Nanobody design against a UspA domain-containing protein

The target is a UspA domain-containing protein from Gammaproteobacteria: MFKNVLLAIDLNHKNQHQAAIDAAKQHAEMGSQLYVVSVIPLIETEGFVSSFLPQGYDKALIEKGQNVLREFTQTHLSGVDNIKHLVTHGKVYERIVEMAEQLSIDLIITTANNPVDPKHPNNFGPNVARISRNAGCSVLIIR

The starting nanobody is: DVQLVESGGGLVQPGGSLRLSCAASESSIVLAVMAWYRQGPGEQRELVAVIFPLGNTAYADSVKGRFTISRDNAKNMVYLLMSNLRPEDTAVYYCNRLRGGPWGQGTQVTVSS

Residues are numbered sequentially along each chain, not by an antibody scheme. All structures, contacts and effects of substitutions described here are inferred by computation rather than measured.

In the starting design, CDR1 residue L31 rests against target L11, K64 and G65, while V33 touches target I43. CDR2 lies across target F48, V49 and L53 and the helix running from Y57 to K64. CDR3 and framework residues Y37 and L47 meet the target loop around E44 and E46. Each candidate is made from the incumbent, the best design so far, and compared with it.

1. P53→G replaces a CDR2 proline that packs on target L61. The substitution is predicted to confer diminished binding, and no reliable pose emerges. Glycine probably both gives up the L61 contact and loosens the loop.

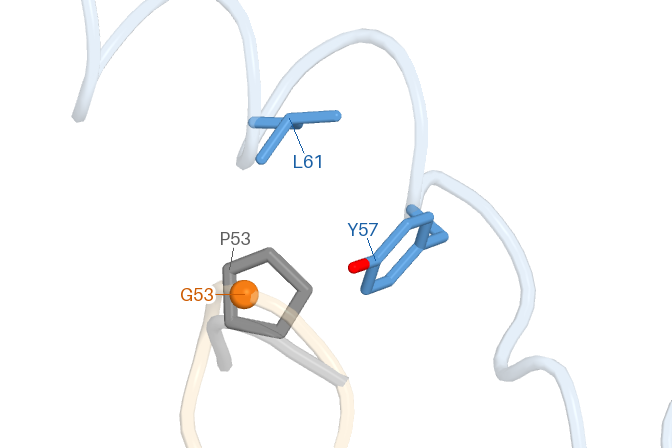
P53→G beside target Y57 and L61, with the old side chain gray, the new one orange and target residues blue. The close-ups each come from a single predicted structure, whose polar contacts are dashed; the text goes by what most predictions agree on, which may be fewer bonds.

2. N56→P/A58→D/G100→E changes an asparagine that grazes target P54 and Y57, an alanine on target F48, and a CDR3 glycine with no steady partner. The set is likely beneficial for binding and becomes the incumbent. P56 packs on target L53 and Y57, D58 stays on F48, and E100 brushes H13. Binder P53 and R97 gain hydrogen bonds to target Y57 and N12, while the framework lets go of target E46. Proline may stiffen CDR2 against a nonpolar patch, though its contribution is not isolated.

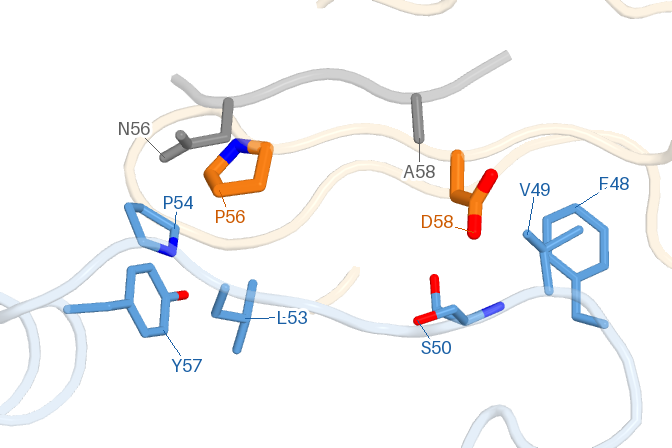
N56→P and A58→D with target F48, V49, S50, L53, P54 and Y57.

3. L31→H/D58→F/Y59→L alters the leucine seated on target L11, K64, G65 and V68, the aspartate on F48, and a tyrosine at the edge of F48. The modelled association weakens. The nanobody takes a different pose, with H31 hydrogen-bonding to target D10 and F58 lying on target L53, P54 and Y57. Histidine may be too polar for the leucine's seat.

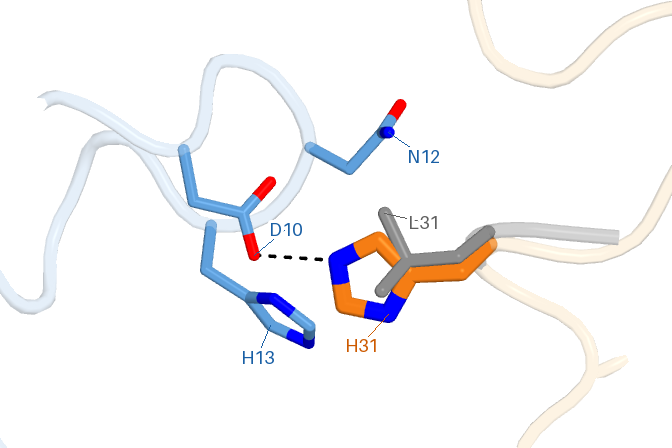
L31→H with target D10, N12 and H13, the old binder laid onto the new pose.

4. E26→K/V33→L/Y59→D affects a hydrogen bond to target N15, packing on I43 and a marginal contact with F48. With these in place, predicted binding falls. K26 bonds to N15 through its backbone and L33 still meets I43, but binder R97 loses its bond to the target N12 backbone. These modest changes do not identify a cause.

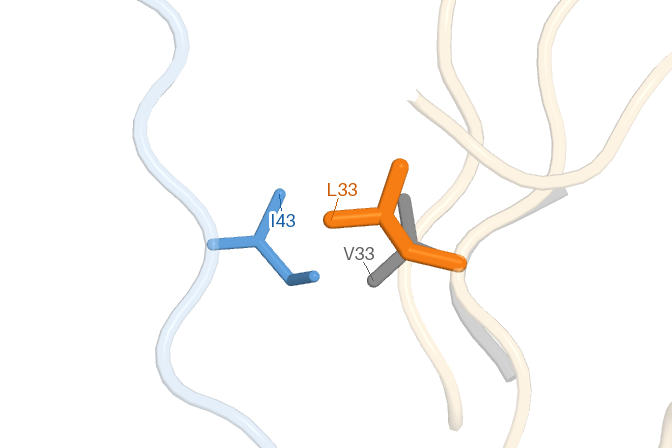
V33→L beside target I43.

5. L31→E/D58→Y/R97→Q replaces the leucine between target L11 and the K64–V68 helix, the aspartate on F48, and the arginine bonded to the N12 backbone. The computed outcome is a large loss, with no dependable pose. Burying a carboxylate at the largely nonpolar site of L31 is one plausible cost.

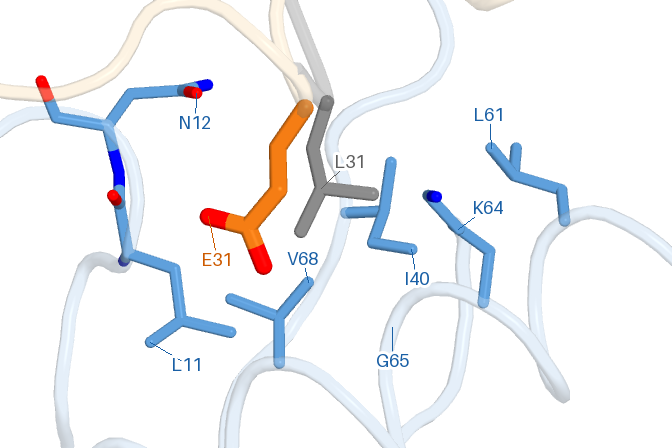
L31→E laid onto the earlier pose, with target L11, N12, I40, L61, K64, G65 and V68.

6. S27→W/L31→W/F52→M changes a serine bonded to the target N12 backbone, the same leucine, and a phenylalanine on target L53. This is predicted to confer essentially no change, so the incumbent stays. W27 packs on target H13, W31 extends to I40 and L61, and M52 touches target L42, F52, L53 and Y57. Binder V33 and L98 leave target I43, however, which may offset the added packing.

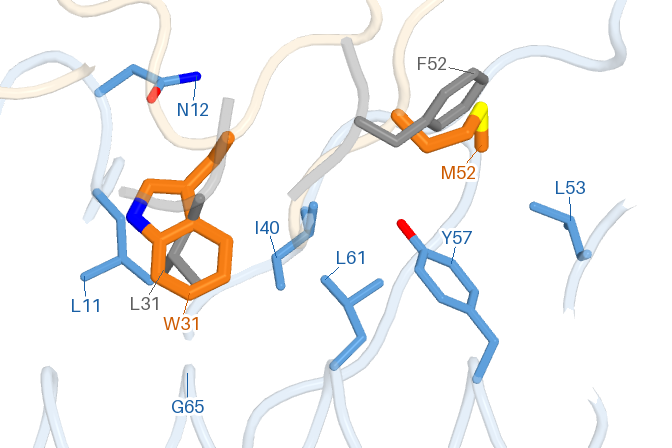
L31→W and F52→M with target L11, N12, I40, L53, Y57, L61 and G65.

7. S28→D/P53→T/L98→I involves a serine just reaching target N12 and K14, the proline on Y57 and L61, and a leucine on I43. The combination is likely beneficial for binding and is carried forward. D28 forms a salt bridge with target K14, T53 keeps the proline's contacts, and I98 adds target T45. Binder L54 regains a backbone bond to Y57. The charge pair is an attractive explanation, but the credit cannot be divided.

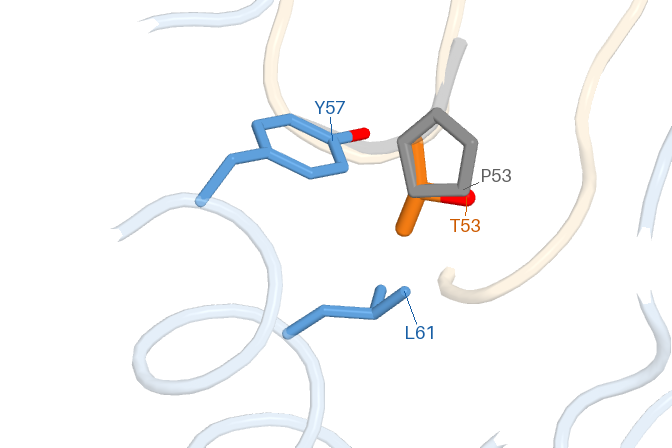
P53→T beside target Y57 and L61.

8. L31→V/T53→V/R99→S shortens the leucine on the target helix, removes the hydroxyl from the threonine on L61, and replaces an arginine bonded to the target E44 backbone. The predicted association weakens sharply, and the pose becomes uncertain. Valine may be too short to span target L11 and V68, although either other change could contribute.

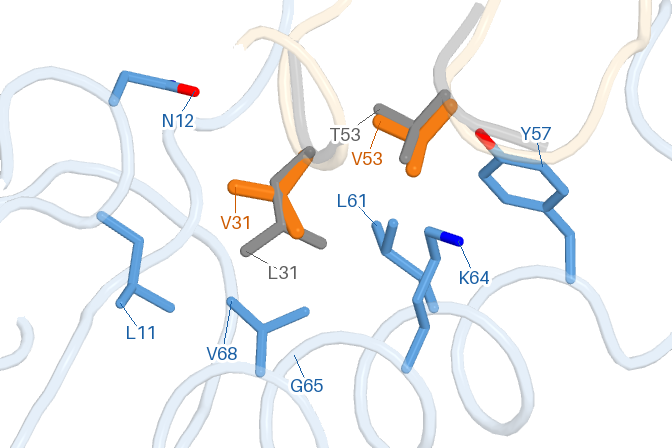
L31→V and T53→V with target L11, N12, Y57, L61, K64, G65 and V68.

9. S27→G/L54→Y/D58→N changes a serine now bonded to target N15, a leucine on Y57, A60, L61 and K64, and an aspartate that touches F48 and bonds to the V49 backbone. Expected binding falls steeply, leaving no trustworthy pose. Tyrosine may fit poorly against the helix, and glycine cannot keep a side-chain hydrogen bond.

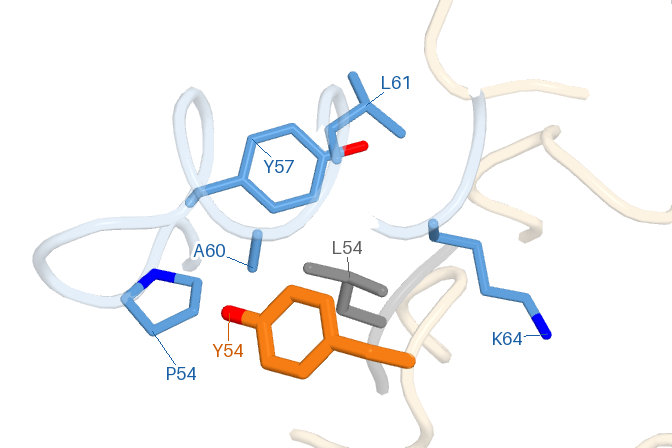
L54→Y with target P54, Y57, A60, L61 and K64.

10. E100→Q removes the charge from a glutamate that now hydrogen-bonds to target H13. The predicted outcome is a loss. Q100 only skims H13, and the bonds from binder A32 to target N12 and from binder D58 to target V49 also disappear. Since the side chains are nearly the same size, the carboxylate itself seems to matter, perhaps as the better acceptor for histidine.

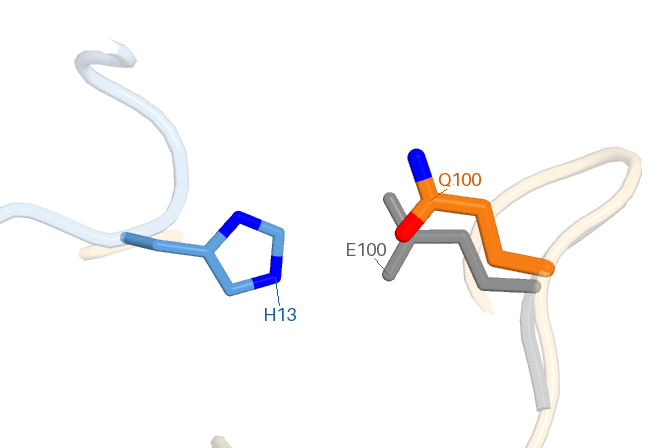
E100→Q beside target H13.

11. E26→Y replaces a glutamate in faint contact with target N15. It is predicted to confer about the same binding, and is not kept. Y26 is just as loosely engaged, suggesting that this peripheral position offers a ring little to pack against.

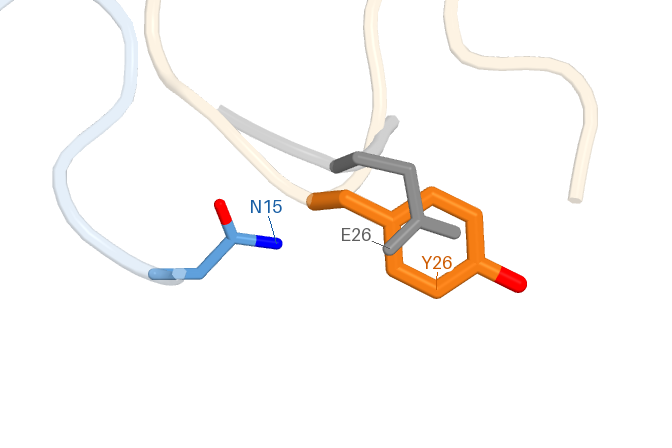
E26→Y beside target N15.

12. V30→Y/V33→I/R99→H changes a valine at the fringe of target K64 and V68, the valine on I43, and the arginine on E44. The set is likely highly detrimental to binding, and the nanobody finds no convincing pose. Extra bulk in CDR1 may crowd the interface, but the effect of H99 cannot be separated.

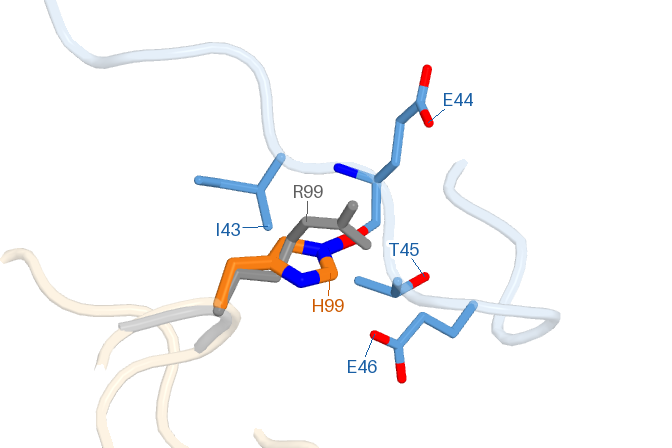
R99→H with target I43, E44, T45 and E46.

13. V30→A/L54→P/R99→D alters the same fringe valine, the leucine along target Y57 to K64, and the arginine on E44. The modelled association is much weaker and has no reliable pose. Proline could distort the backbone that bonds to Y57, while aspartate would bring negative charge near target E44 and E46.

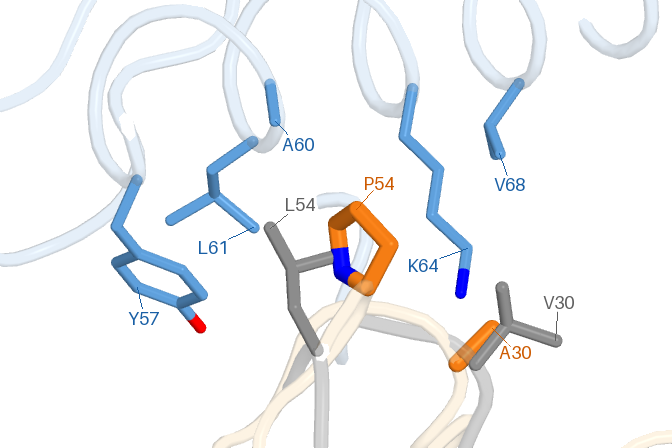
L54→P and V30→A with target Y57, A60, L61, K64 and V68.

14. L31→S/A32→L/F52→I replaces the leucine on target L11 and the helix, an alanine whose backbone bonds to N12, and the phenylalanine on target L53. Predicted binding drops a long way, with the placement unresolved. Serine would leave the leucine's nonpolar site largely empty, and L32 might disturb the backbone contact.

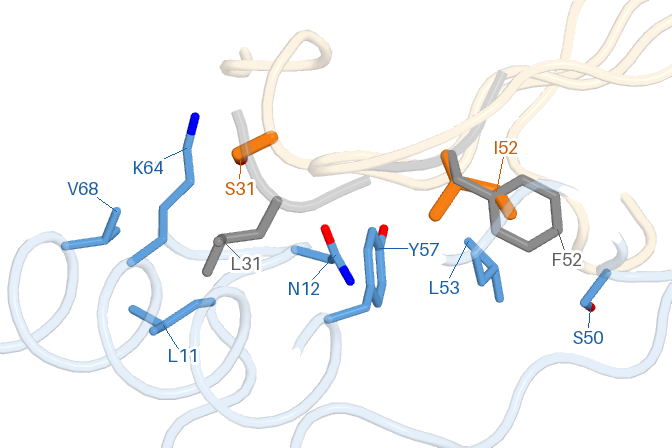
L31→S and F52→I laid onto the earlier pose, with target L11, N12, S50, L53, Y57, K64 and V68.

15. P56→H/D58→K/R99→N changes the proline on target F52, L53 and Y57, the aspartate at F48 and V49, and the arginine on E44. The computed outcome is a wash, and the incumbent stands. H56 packs on target L53, P54 and Y57, K58 lies on target F48 and F52, and N99 grazes E44 and T45. These positions may be tolerant, or opposing effects may cancel.

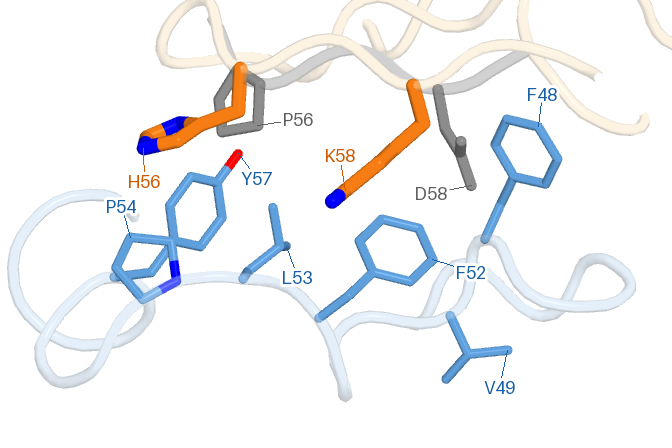
P56→H and D58→K with target F48, V49, F52, L53, P54 and Y57.

16. E26→L/L54→W/E100→H affects the glutamate near target N15, the leucine along Y57 to K64, and the glutamate bonded to H13. It is predicted to confer greatly diminished binding, without a credible pose. The carboxylate that mattered in candidate 10 is gone, and tryptophan may fit the helix less well than leucine.

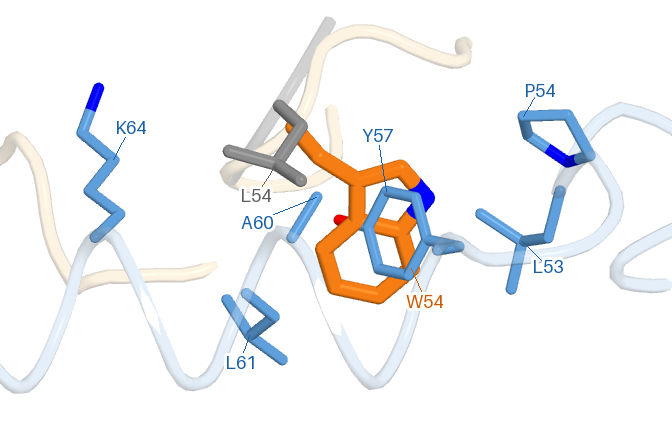
L54→W laid onto the earlier pose, with target L53, P54, Y57, A60, L61 and K64.

17. D28→F/V30→F/I98→L replaces the aspartate paired with target K14, the valine near K64 and V68, and the isoleucine on I43 and T45. This is likely very detrimental to binding, and no pose is well supported. Leucine served at 98 in earlier incumbents, so the lost salt bridge and added CDR1 bulk are likelier causes.

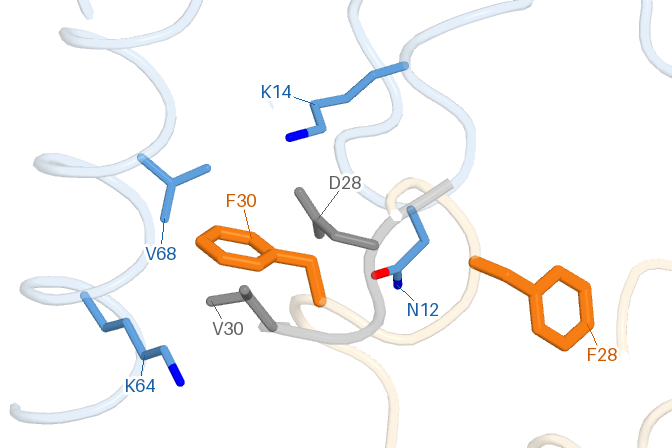
V30→F and D28→F with target N12, K14, K64 and V68.

18. R99→N shortens the arginine that packs on target E44 and bonds to its backbone. The predicted association strengthens, and the substitution is kept. N99 preserves both contacts, while binder P56 gains target P54, binder V50 moves from target F48 to V49, and binder D58 shifts its bond to the target S50 backbone. A compact amide may let the nanobody settle better. The other changes in candidate 15 apparently masked this benefit.

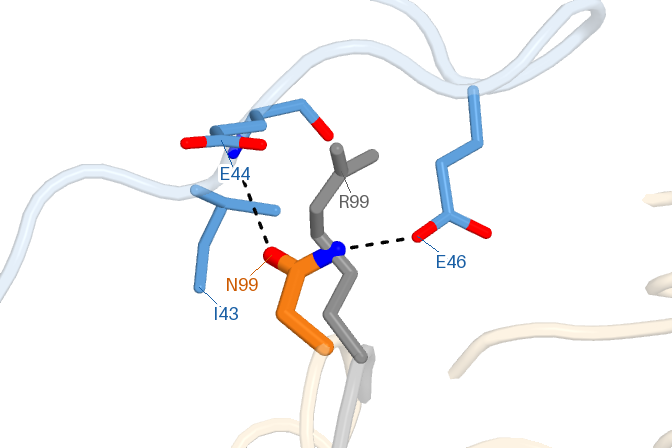
R99→N with target I43, E44 and E46.

The best design overall is candidate 18, carrying S28→D/P53→T/N56→P/A58→D/L98→I/R99→N/G100→E: DVQLVESGGGLVQPGGSLRLSCAASESDIVLAVMAWYRQGPGEQRELVAVIFTLGPTDYADSVKGRFTISRDNAKNMVYLLMSNLRPEDTAVYYCNRINEGPWGQGTQVTVSS

Its predicted binding is far better than that of the starting design, though the modelled interface is only moderately confident.

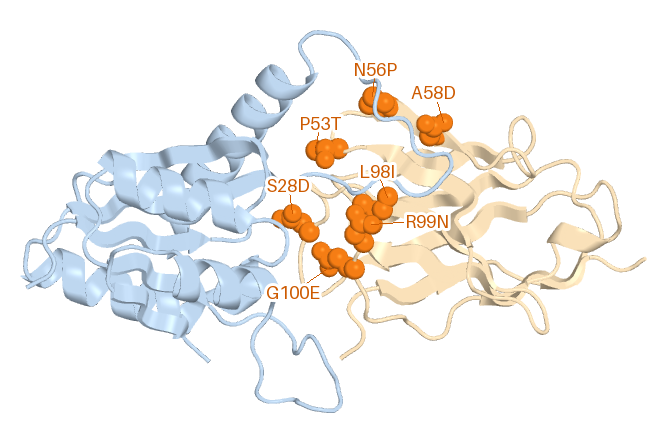
The final complex, with the target pale blue, the binder pale orange and side chains that differ from the start as orange spheres.

For this target, the predictions favor a nonpolar core with polar contacts around it. Binder 31 suits a sizeable hydrophobe against target L11 and the K64–V68 helix: leucine is retained, and tryptophan is tolerated in one combination. In CDR2, T53, L54 and P56 cover target Y57 and its neighbors, with backbone hydrogen bonds from 53 and 54. Binder F52 rests on target V49 and L53, while binder V33 and I98 cover target I43.

At the rim, the clearest preferences, each tested alone, are glutamate over glutamine at binder 100, facing target H13, and asparagine over arginine at 99, facing target E44. Aspartate at binder 28 pairs with target K14, while positions 26, 56 and 58 allow some variation. The predictions argue against glycine at 53. They also disfavor small or polar residues at 31, aromatics or proline at 54, and aromatics at 30, though these warnings rest on combined substitutions.